The target is the Rieske domain-containing protein from Planctomycetota.

Target sequence: MTPPTIRQGRIHTMPTEEDWHDLCALNDIDEEEPHFVNAGGRELMVVRVGDEVSVFTDSCPHIGASMVGAVVEDGHVECPLHGACFDARSGEVSDGPTDQNLQCHPSRLDGERVYVRLESAGS

Starting binder sequence, the first baseline: SEQERKRRRLFEIFKELLEELLPGLSPEARRRWEERMKGYLERYARRGKIVLPEEDVERYVEEFKRRMKEEKDVDRILEEMLKLMHRLQTKQ

Co-folded model of the target and the binder:
Amino acid sequence: MTPPTIRQGRIHTMPTEEDWHDLCALNDIDEEEPHFVNAGGRELMVVRVGDEVSVFTDSCPHIGASMVGAVVEDGHVECPLHGACFDARSGEVSDGPTDQNLQCHPSRLDGERVYVRLESAGS
Amino acid sequence: SEQERKRRRLFEIFKELLEELLPGLSPEARRRWEERMKGYLERYARRGKIVLPEEDVERYVEEFKRRMKEEKDVDRILEEMLKLMHRLQTKQ
């Protein structure tokens, strides 16, 4: 685990509550597959590794397809269409036909709820 | 069990859709997609998570087939089939 004293800039850059969206409960997320949810006009993919979560746009950068059907295994999430693999925490591409990363959004876990920060569509 | 019944029902729907929408898949590609869907559904069933809204299944599948009738892009069809299967096993 990252030392808690850093708290990352996301803690120090507390945006207004209007920018944060409640997505789901941590316990709704199976560690073996992503959780898919819509919020703020965006289709999102939430990935859980232990007590940590990461939130990505539900779009594989290879051809822009949804990641629904993806498997999370050994710290990676795999796109079901052509097998592009990404680090489950960072979204960095690790293997496959694309060299582009998943789009990651700032997120936090507050109690048992997962939140994501989304900028307004079109900004 | 009820979860096993739902899993089998969803898997049969997937196989029928592959045959109707992607009849040109090679035997090897068809088997790979069937195995992937089987594993996907088994993961949900293992957790007791398959909902399968029986009263809506036929309507959702029929609407899906109509929407995809003129689609020729194999990747697009497969992506939309995965989304349909996810919708059928959840309440979303």

Every structure and every binding outcome described here is a computed prediction; nothing has been measured in a laboratory.

Tyr44 and Asp75

Problem: Two binder mutations are made together: Tyr44Glu in helix 2 and Asp75His in helix 4. Does the variant improve on the baseline?

Solution: No. It is expected to be a far weaker binder, and the baseline stays. In the baseline, binder Tyr44 hydrogen-bonds to target Glu33 and rests against it, while binder Asp75 hydrogen-bonds to target His82 and touches target Ile63. The variant has no reliably predicted placement, so its new contacts can't be read. One likely problem is that Glu44 brings a negative charge towards the negative Glu33. The share of each mutation is unknown.

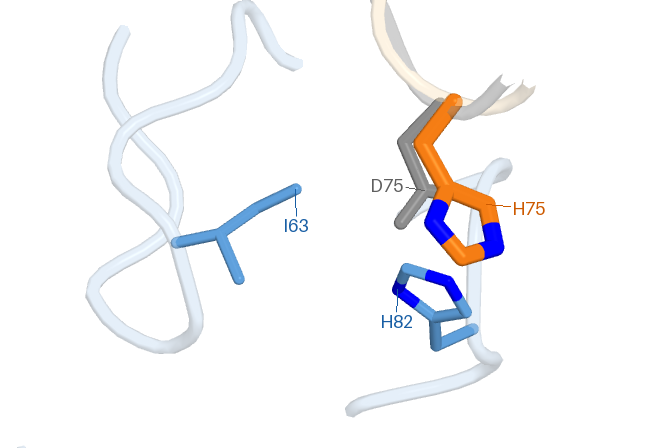
Asp75His laid onto the earlier design's pose, with the old side chain in gray, the new one in orange, and target residues Ile63 and His82 in blue. Only one of the repeated predictions is pictured each time, with dashes for its possible hydrogen bonds; the text counts only contacts that most of the models share.

Arg46 and Leu82

Problem: Both mutations keep the general character of the side chain: Arg46Lys in helix 2 stays positive, and Leu82Val in helix 4 stays greasy. Are they harmless?

Solution: This variant is a far poorer predicted binder, so the baseline is unchanged. Binder Arg46 starts out in a salt bridge with target Glu32, and binder Leu82 sits against target Pro80. Again the model gives no trustworthy pose for the variant. Val is smaller than Leu and may fill its site less well, but the pair can't be separated.

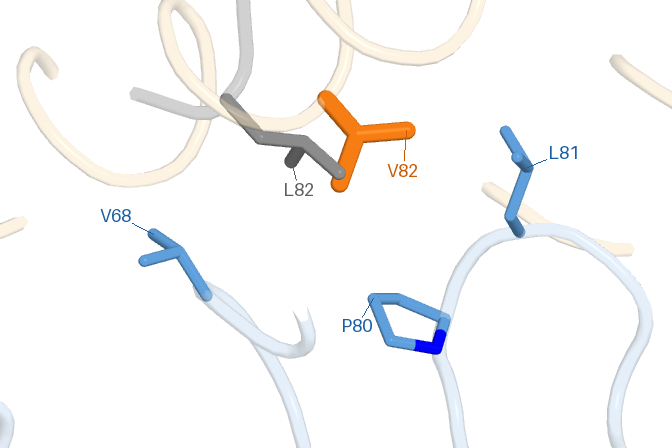
Leu82Val, shown with target residues Val68, Pro80 and Leu81.

Arg36, Arg47 and Glu79

Problem: Three charged side chains become neutral: Arg36Met and Arg47Met in helix 2, and Glu79Asn in helix 4. What does the loss of charge cost?

Solution: Almost nothing overall: the variant is expected to bind about as well as the baseline, which is kept. Met36 still lies against target Pro80. Met47 still touches target Asp30 but gives up Arg47's salt bridge to it. Asn79 keeps the hydrogen bond to the backbone of target Ser66 and the contact with Ala65, and adds one with Leu81. Elsewhere, binder Tyr44 loses its hydrogen bond to Glu33, while binder Lys49 gains one to the backbone of Asp28 and Tyr40 now touches Glu33. Gains and losses may roughly cancel.

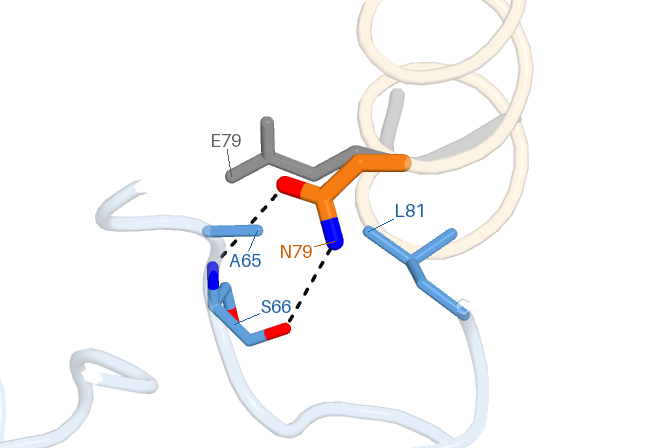
Glu79Asn, shown with target residues Ala65, Ser66 and Leu81.

Phe11 and Arg36

Problem: Phe11Tyr adds a hydroxyl group in helix 1, away from the target. Arg36Lys, in helix 2, swaps one positive side chain for another. Can so modest a pair matter?

Solution: It is expected to help, and this variant becomes the new baseline. The contacts don't say why. Position 11 has no steady contact with the target before or after, and Lys36 makes only slight contact with target Pro80, where Arg36 had rested firmly. The two mutations arrive together, so neither can be credited alone.

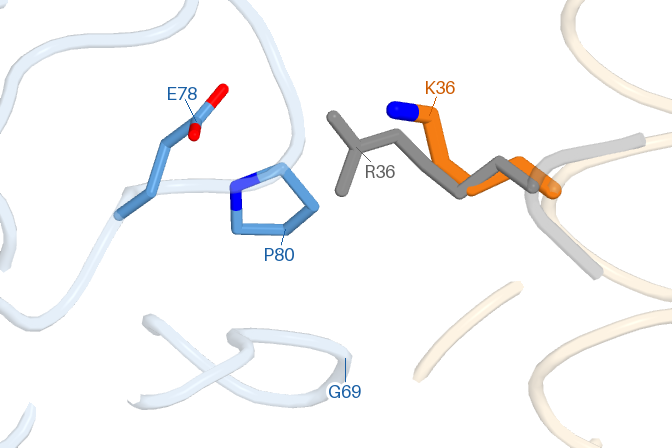
Arg36Lys, shown with target residues Gly69, Glu78 and Pro80.

Tyr60, Leu78 and Leu82

Problem: Tyr60Glu lies in helix 3, away from the target. Leu78Val and Leu82Phe lie in helix 4, one trimming a side chain and the other enlarging it. Does the reshaped helix 4 bind better?

Solution: The variant is a poorer predicted binder, and the baseline stays. Yet the contacts look richer. Val78 rests on target Leu81, which Leu78 only grazed, and Phe82 reaches target Val68 and Gly69 as well as the Pro80 that Leu82 already touched. Position 60 meets nothing on the target in either design. The contacts therefore don't explain the loss.

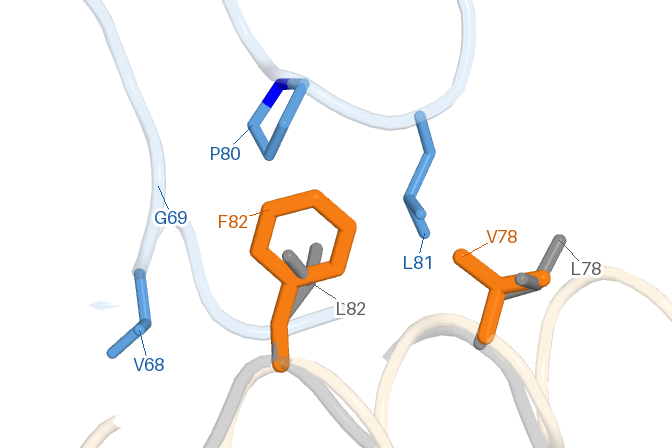
Leu82Phe and Leu78Val, shown with target residues Val68, Gly69, Pro80 and Leu81.

Trp33, Tyr40 and Tyr60

Problem: In helix 2, Trp33Tyr and Tyr40Phe exchange one aromatic for another. Tyr60Arg, in helix 3, is away from the target. Do the aromatic swaps pay off?

Solution: Not in this combination, which is expected to be a weaker binder; the baseline holds. Trp33 had packed on target Leu81, whereas Tyr33 hydrogen-bonds to that residue's backbone. Phe40 stays against target Gly69 as Tyr40 did, and Arg60 makes no steady contact. Binder Arg43, itself unmutated, loses its salt bridge with target Glu33. Losing that pairing of opposite charges may be part of the cost.

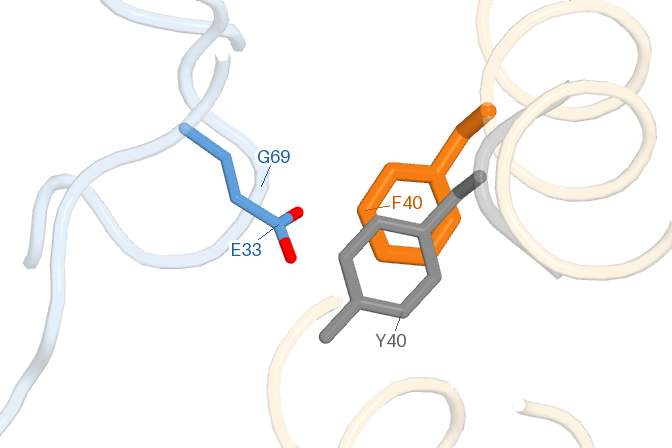
Tyr40Phe, shown with target residues Glu33 and Gly69.

Tyr40 and Lys83

Problem: Tyr40Trp places a larger aromatic in helix 2, and Lys83Pro places a proline in helix 4. Can the binder accept both?

Solution: It seems not. The variant is a far poorer predicted binder, and the baseline is kept. Binder Tyr40 normally sits on target Gly69 and binder Lys83 on target Ser66, but the variant's pose is too uncertain to show what replaces them. Proline tends to break helices, which may well be the main trouble, though Trp40 can't be cleared.

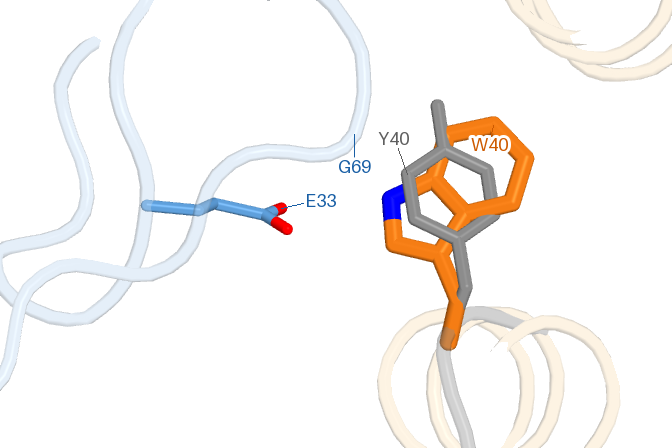
Tyr40Trp laid onto the earlier design's pose, with target residues Glu33 and Gly69.

Tyr40, Tyr44 and Leu82

Problem: Helix 2 loses two aromatics through Tyr40Gln and Tyr44Leu, while helix 4 gains one through Leu82Phe. Where does the balance fall?

Solution: Close to even. Predicted binding is much the same, and the baseline isn't replaced. Gln40 leaves target Gly69 and hydrogen-bonds to target Glu33, while Leu44 loses Tyr44's hydrogen bond and hardly meets Glu33. Phe82 covers target Val68, Gly69, Pro80 and Leu81. At the same time, binder Arg43 and Arg47 lose their salt bridges with Glu33. The wider greasy contact may offset the weaker polar one.

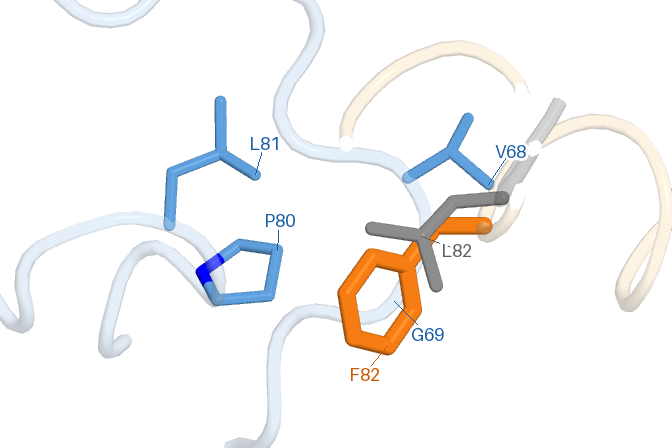
Leu82Phe, shown with target residues Val68, Gly69, Pro80 and Leu81.

Tyr40 and Glu79

Problem: Tyr40Glu adds a negative charge to helix 2, and Glu79Tyr removes one from helix 4. Does moving the charge work?

Solution: The variant is expected to be a far weaker binder, so the baseline remains. Before the change, binder Tyr40 rests on target Gly69, and binder Glu79 touches target Ala65 and Ser66 and hydrogen-bonds to the Ser66 backbone. Afterwards no pose can be relied on. A negative residue 40 probably sits poorly near target Glu33, but Tyr79 could be equally to blame.

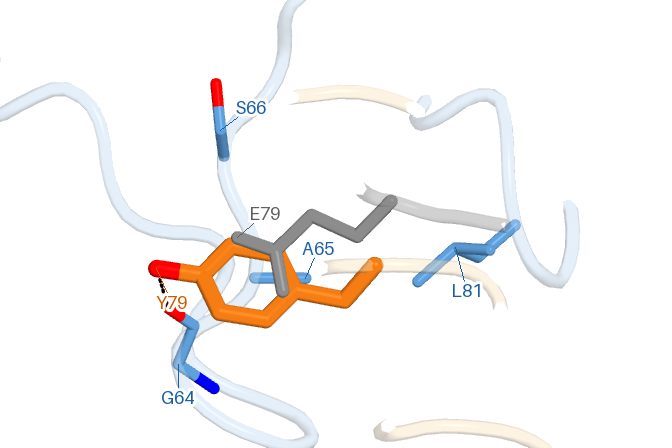
Glu79Tyr, shown with target residues Gly64, Ala65, Ser66 and Leu81.

Tyr40, Arg47 and Leu78

Problem: Tyr40Phe and Arg47Asn fall in helix 2, and Leu78Val in helix 4. All three new side chains are smaller. Is there slack to trim?

Solution: Apparently little: the combination is expected to hurt badly, and the baseline stands. It starts with binder Tyr40 on target Gly69, Arg47 in salt bridges with target Asp30 and Glu33, and Leu78 just brushing target Leu81. The variant's pose is not dependable. Asn47 can't form those salt bridges, but the earlier Met47 variant also lacked the charge and held level, so that loss alone is not a full explanation.

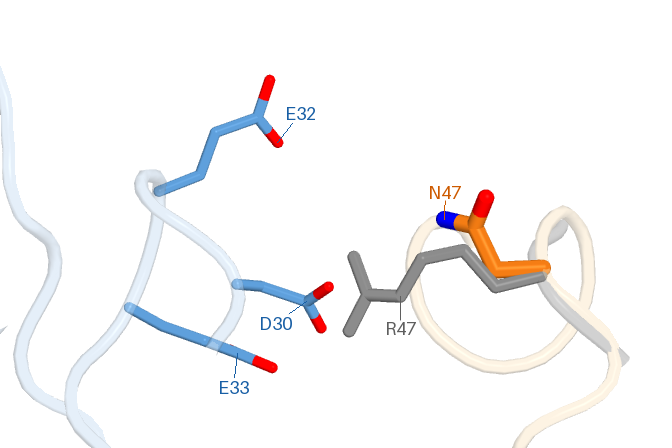
Arg47Asn laid onto the earlier design's pose, with target residues Asp30, Glu32 and Glu33.

Trp33, Tyr44 and Arg47

Problem: Helix 2 takes three mutations: Trp33Tyr, Tyr44Met and Arg47Ala. Does it keep its grip?

Solution: This variant is a far poorer predicted binder, and the baseline doesn't change. The whole pose shifts. Tyr33 does well on paper, touching target Leu81 and hydrogen-bonding to its backbone. Met44 still lies against target Glu33 but without Tyr44's hydrogen bond, and Ala47 loses all steady contact with the target. Binder Arg43 also drops its salt bridge with Glu33. Ala is probably too short, and is uncharged, so it can't replace Arg47's contacts.

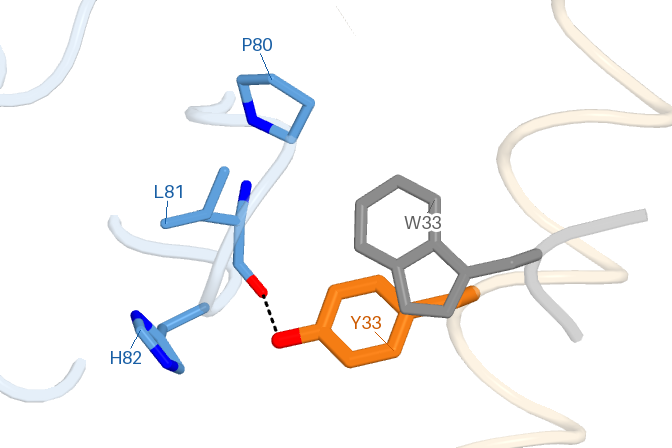
Trp33Tyr, shown with target residues Pro80, Leu81 and His82.

Trp33 and Leu82

Problem: Trp33Tyr in helix 2 and Leu82Phe in helix 4 have both appeared before, in different company. What happens when they are the only two mutations?

Solution: Together they give a better predicted binder, which becomes the new baseline. Tyr33 keeps Trp33's contact with target Leu81 and adds a hydrogen bond to its backbone. Phe82 touches Leu81 as well as target Pro80. Binder Lys36, already in the baseline, now forms a salt bridge with target Glu78. That new pairing of opposite charges, absent from the earlier variants with either mutation, may contribute. The gain belongs to the pair.

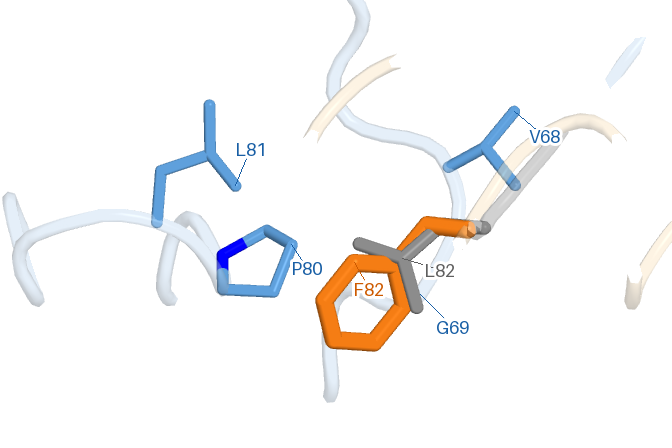
Leu82Phe, shown with target residues Val68, Gly69, Pro80 and Leu81.

Arg43, Leu78 and Lys83

Problem: Arg43Glu reverses a charge in helix 2. In helix 4, Leu78Val trims a side chain and Lys83Arg keeps the positive charge. Can the interface absorb the reversal?

Solution: The variant is expected to be a far weaker binder, leaving the baseline in place. There, binder Arg43 forms a salt bridge with target Glu33 and rests on target Val71, while Leu78 and Lys83 make only light contact. The variant yields no believable pose. Glu43 would face Glu33 with a like charge, a probable source of harm, though the other two mutations aren't ruled out.

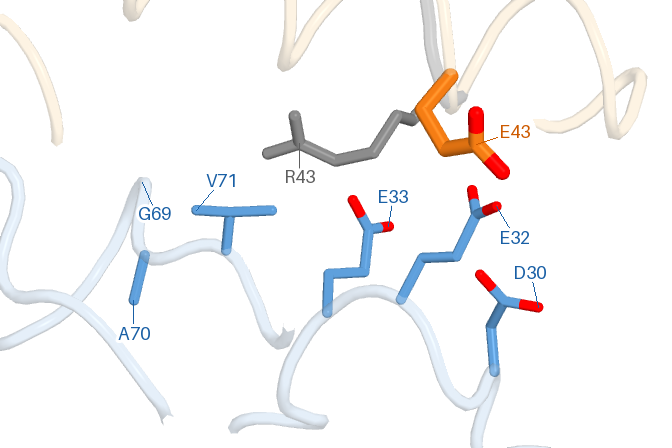
Arg43Glu laid onto the earlier design's pose, with target residues Asp30, Glu32, Glu33, Gly69, Ala70 and Val71.

Tyr33, Lys49 and Lys83

Problem: Tyr33Ile is in helix 2, Lys49Ala in the loop that follows, and Lys83Tyr in helix 4. Does a less polar helix 2 and loop serve the binder?

Solution: No, this set is expected to hurt severely, and the baseline persists. Binder Tyr33 had been packing on target Leu81 and hydrogen-bonding to its backbone. Lys49 was only near target Asp28, and Lys83 only near target Ser66 and Val68. With no firm pose for the variant, the new contacts are unknown. Ile33's side chain can't hydrogen-bond, which may matter, but three changes are tangled here.

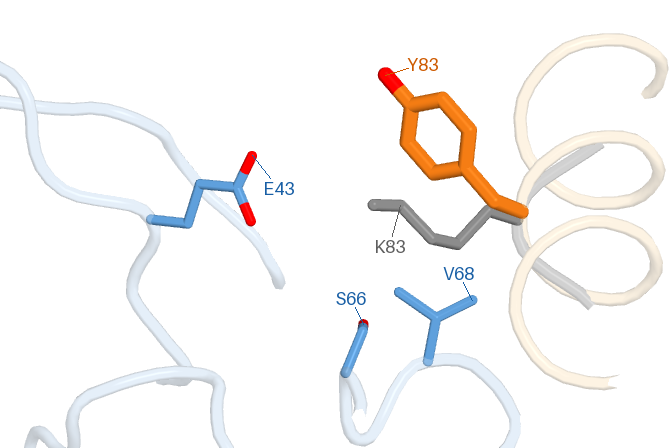
Lys83Tyr laid onto the earlier design's pose, with target residues Glu43, Ser66 and Val68.

Tyr44 and Glu79

Problem: Tyr44His in helix 2 comes with Glu79Tyr in helix 4. Can the two new rings hold the interface?

Solution: The variant is a far poorer predicted binder, so the baseline carries on. It loses a trusted pose, and with it any sure view of two anchors: binder Tyr44 on target Glu33, and binder Glu79 on target Ala65 and Ser66, including the hydrogen bond to the Ser66 backbone. Tyr79 is bulkier than Glu and uncharged, so it may suit this site badly. His44 remains a possible culprit too.

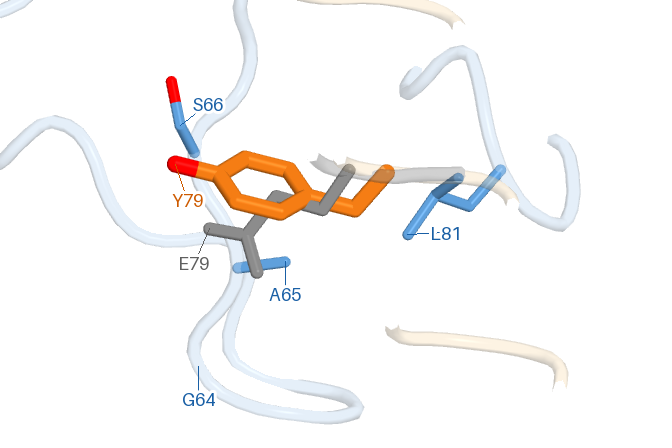
Glu79Tyr, shown with target residues Gly64, Ala65, Ser66 and Leu81.

Tyr40, Tyr44 and Met85

Problem: Tyr40Met and Tyr44Arg remove two aromatics from helix 2, and Met85Phe adds one in helix 4, away from the target. Is the exchange worthwhile?

Solution: Yes, it is expected to be a stronger binder and becomes the new baseline. Arg44 lies against target Glu33 and forms a salt bridge with it, in place of Tyr44's hydrogen bond. Met40 makes only faint contact with Glu33 and target Gly69, binder Arg43 no longer rests on target Val71, and position 85 still meets nothing. The opposite charges of Arg44 and Glu33 plausibly help, although no variant tests that mutation alone.

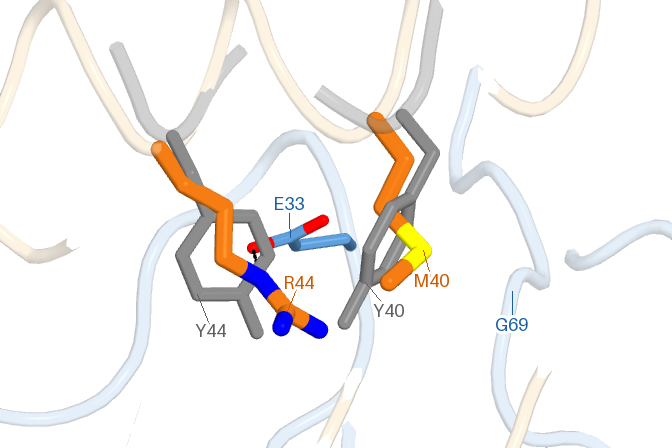
Tyr44Arg and Tyr40Met, shown with target residues Glu33 and Gly69.

Glu79 and Lys83

Problem: Glu79Met and Lys83Met turn two charged helix 4 side chains into greasy ones. Does helix 4 still hold?

Solution: Poorly: the variant is expected to be a far weaker binder, and the baseline stays. Met79 keeps target Ala65 but loses both the contact with target Ser66 and the hydrogen bond to its backbone. Met83 still touches Ser66 and target Val68, as Lys83 did, while binder Phe82 loses Val68. Met's nonpolar side chain is a poor substitute for Glu79's hydrogen bond, a likely part of the loss.

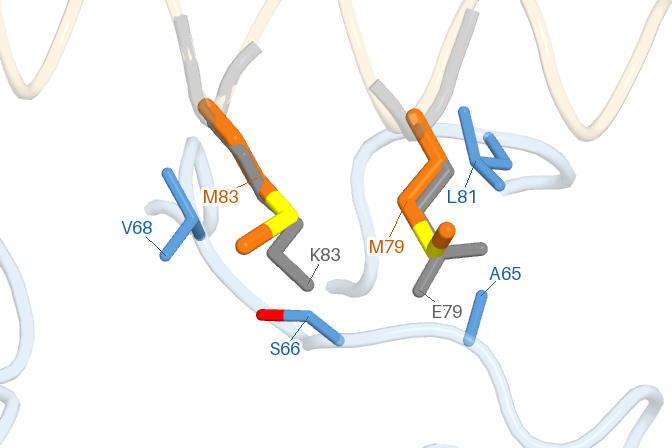
Glu79Met and Lys83Met, shown with target residues Ala65, Ser66, Val68 and Leu81.

What this target wants

The overall best design is the last baseline, carrying Phe11Tyr, Trp33Tyr, Arg36Lys, Tyr40Met, Tyr44Arg, Leu82Phe and Met85Phe. It is a far better predicted binder than the starting design.

Final binder sequence: SEQERKRRRLYEIFKELLEELLPGLSPEARRRYEEKMKGMLERRARRGKIVLPEEDVERYVEEFKRRMKEEKDVDRILEEMFKLFHRLQTKQ

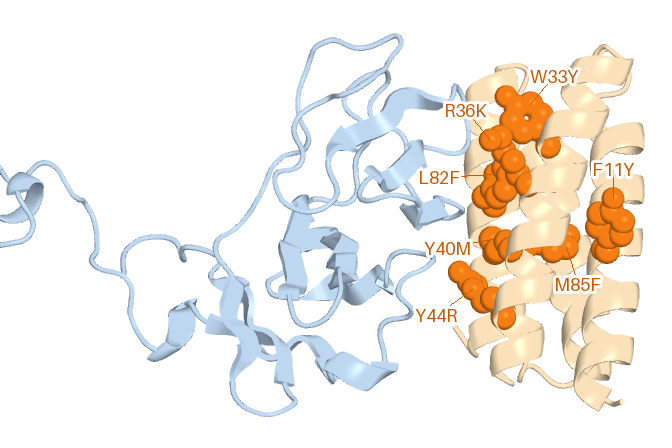
The whole final complex, with the target in pale blue, the binder in pale orange, and the side chains that differ from the start as orange spheres.

The predictions favor a positive helix 2 facing the target's acidic residues. Arg43 and Arg44 pair with target Glu33, Arg46 with Glu32, Arg47 with Asp30 and Glu33, and Lys36 with Glu78. Negative residues at 40, 43 or 44 appear only in variants that fare far worse, always with other mutations. At 47, Met is tolerated in one mixed variant, while Asn and Ala occur in far weaker ones.

Helix 4 needs more specific polar contacts. Asp75 hydrogen-bonds to target His82, and Glu79 to the backbone of Ser66. Asn79, which keeps that bond, sits in a variant that holds level; Tyr79 and Met79 sit in variants that fall far behind. Lys83 is best left alone for now, since every replacement tried there comes with a large loss, though never by itself.

Between these charged regions, target Pro80 and Leu81 favor a greasy or aromatic partner. Tyr33 and Phe82 serve well together, but each also appears in variants that don't improve, so their neighbors matter.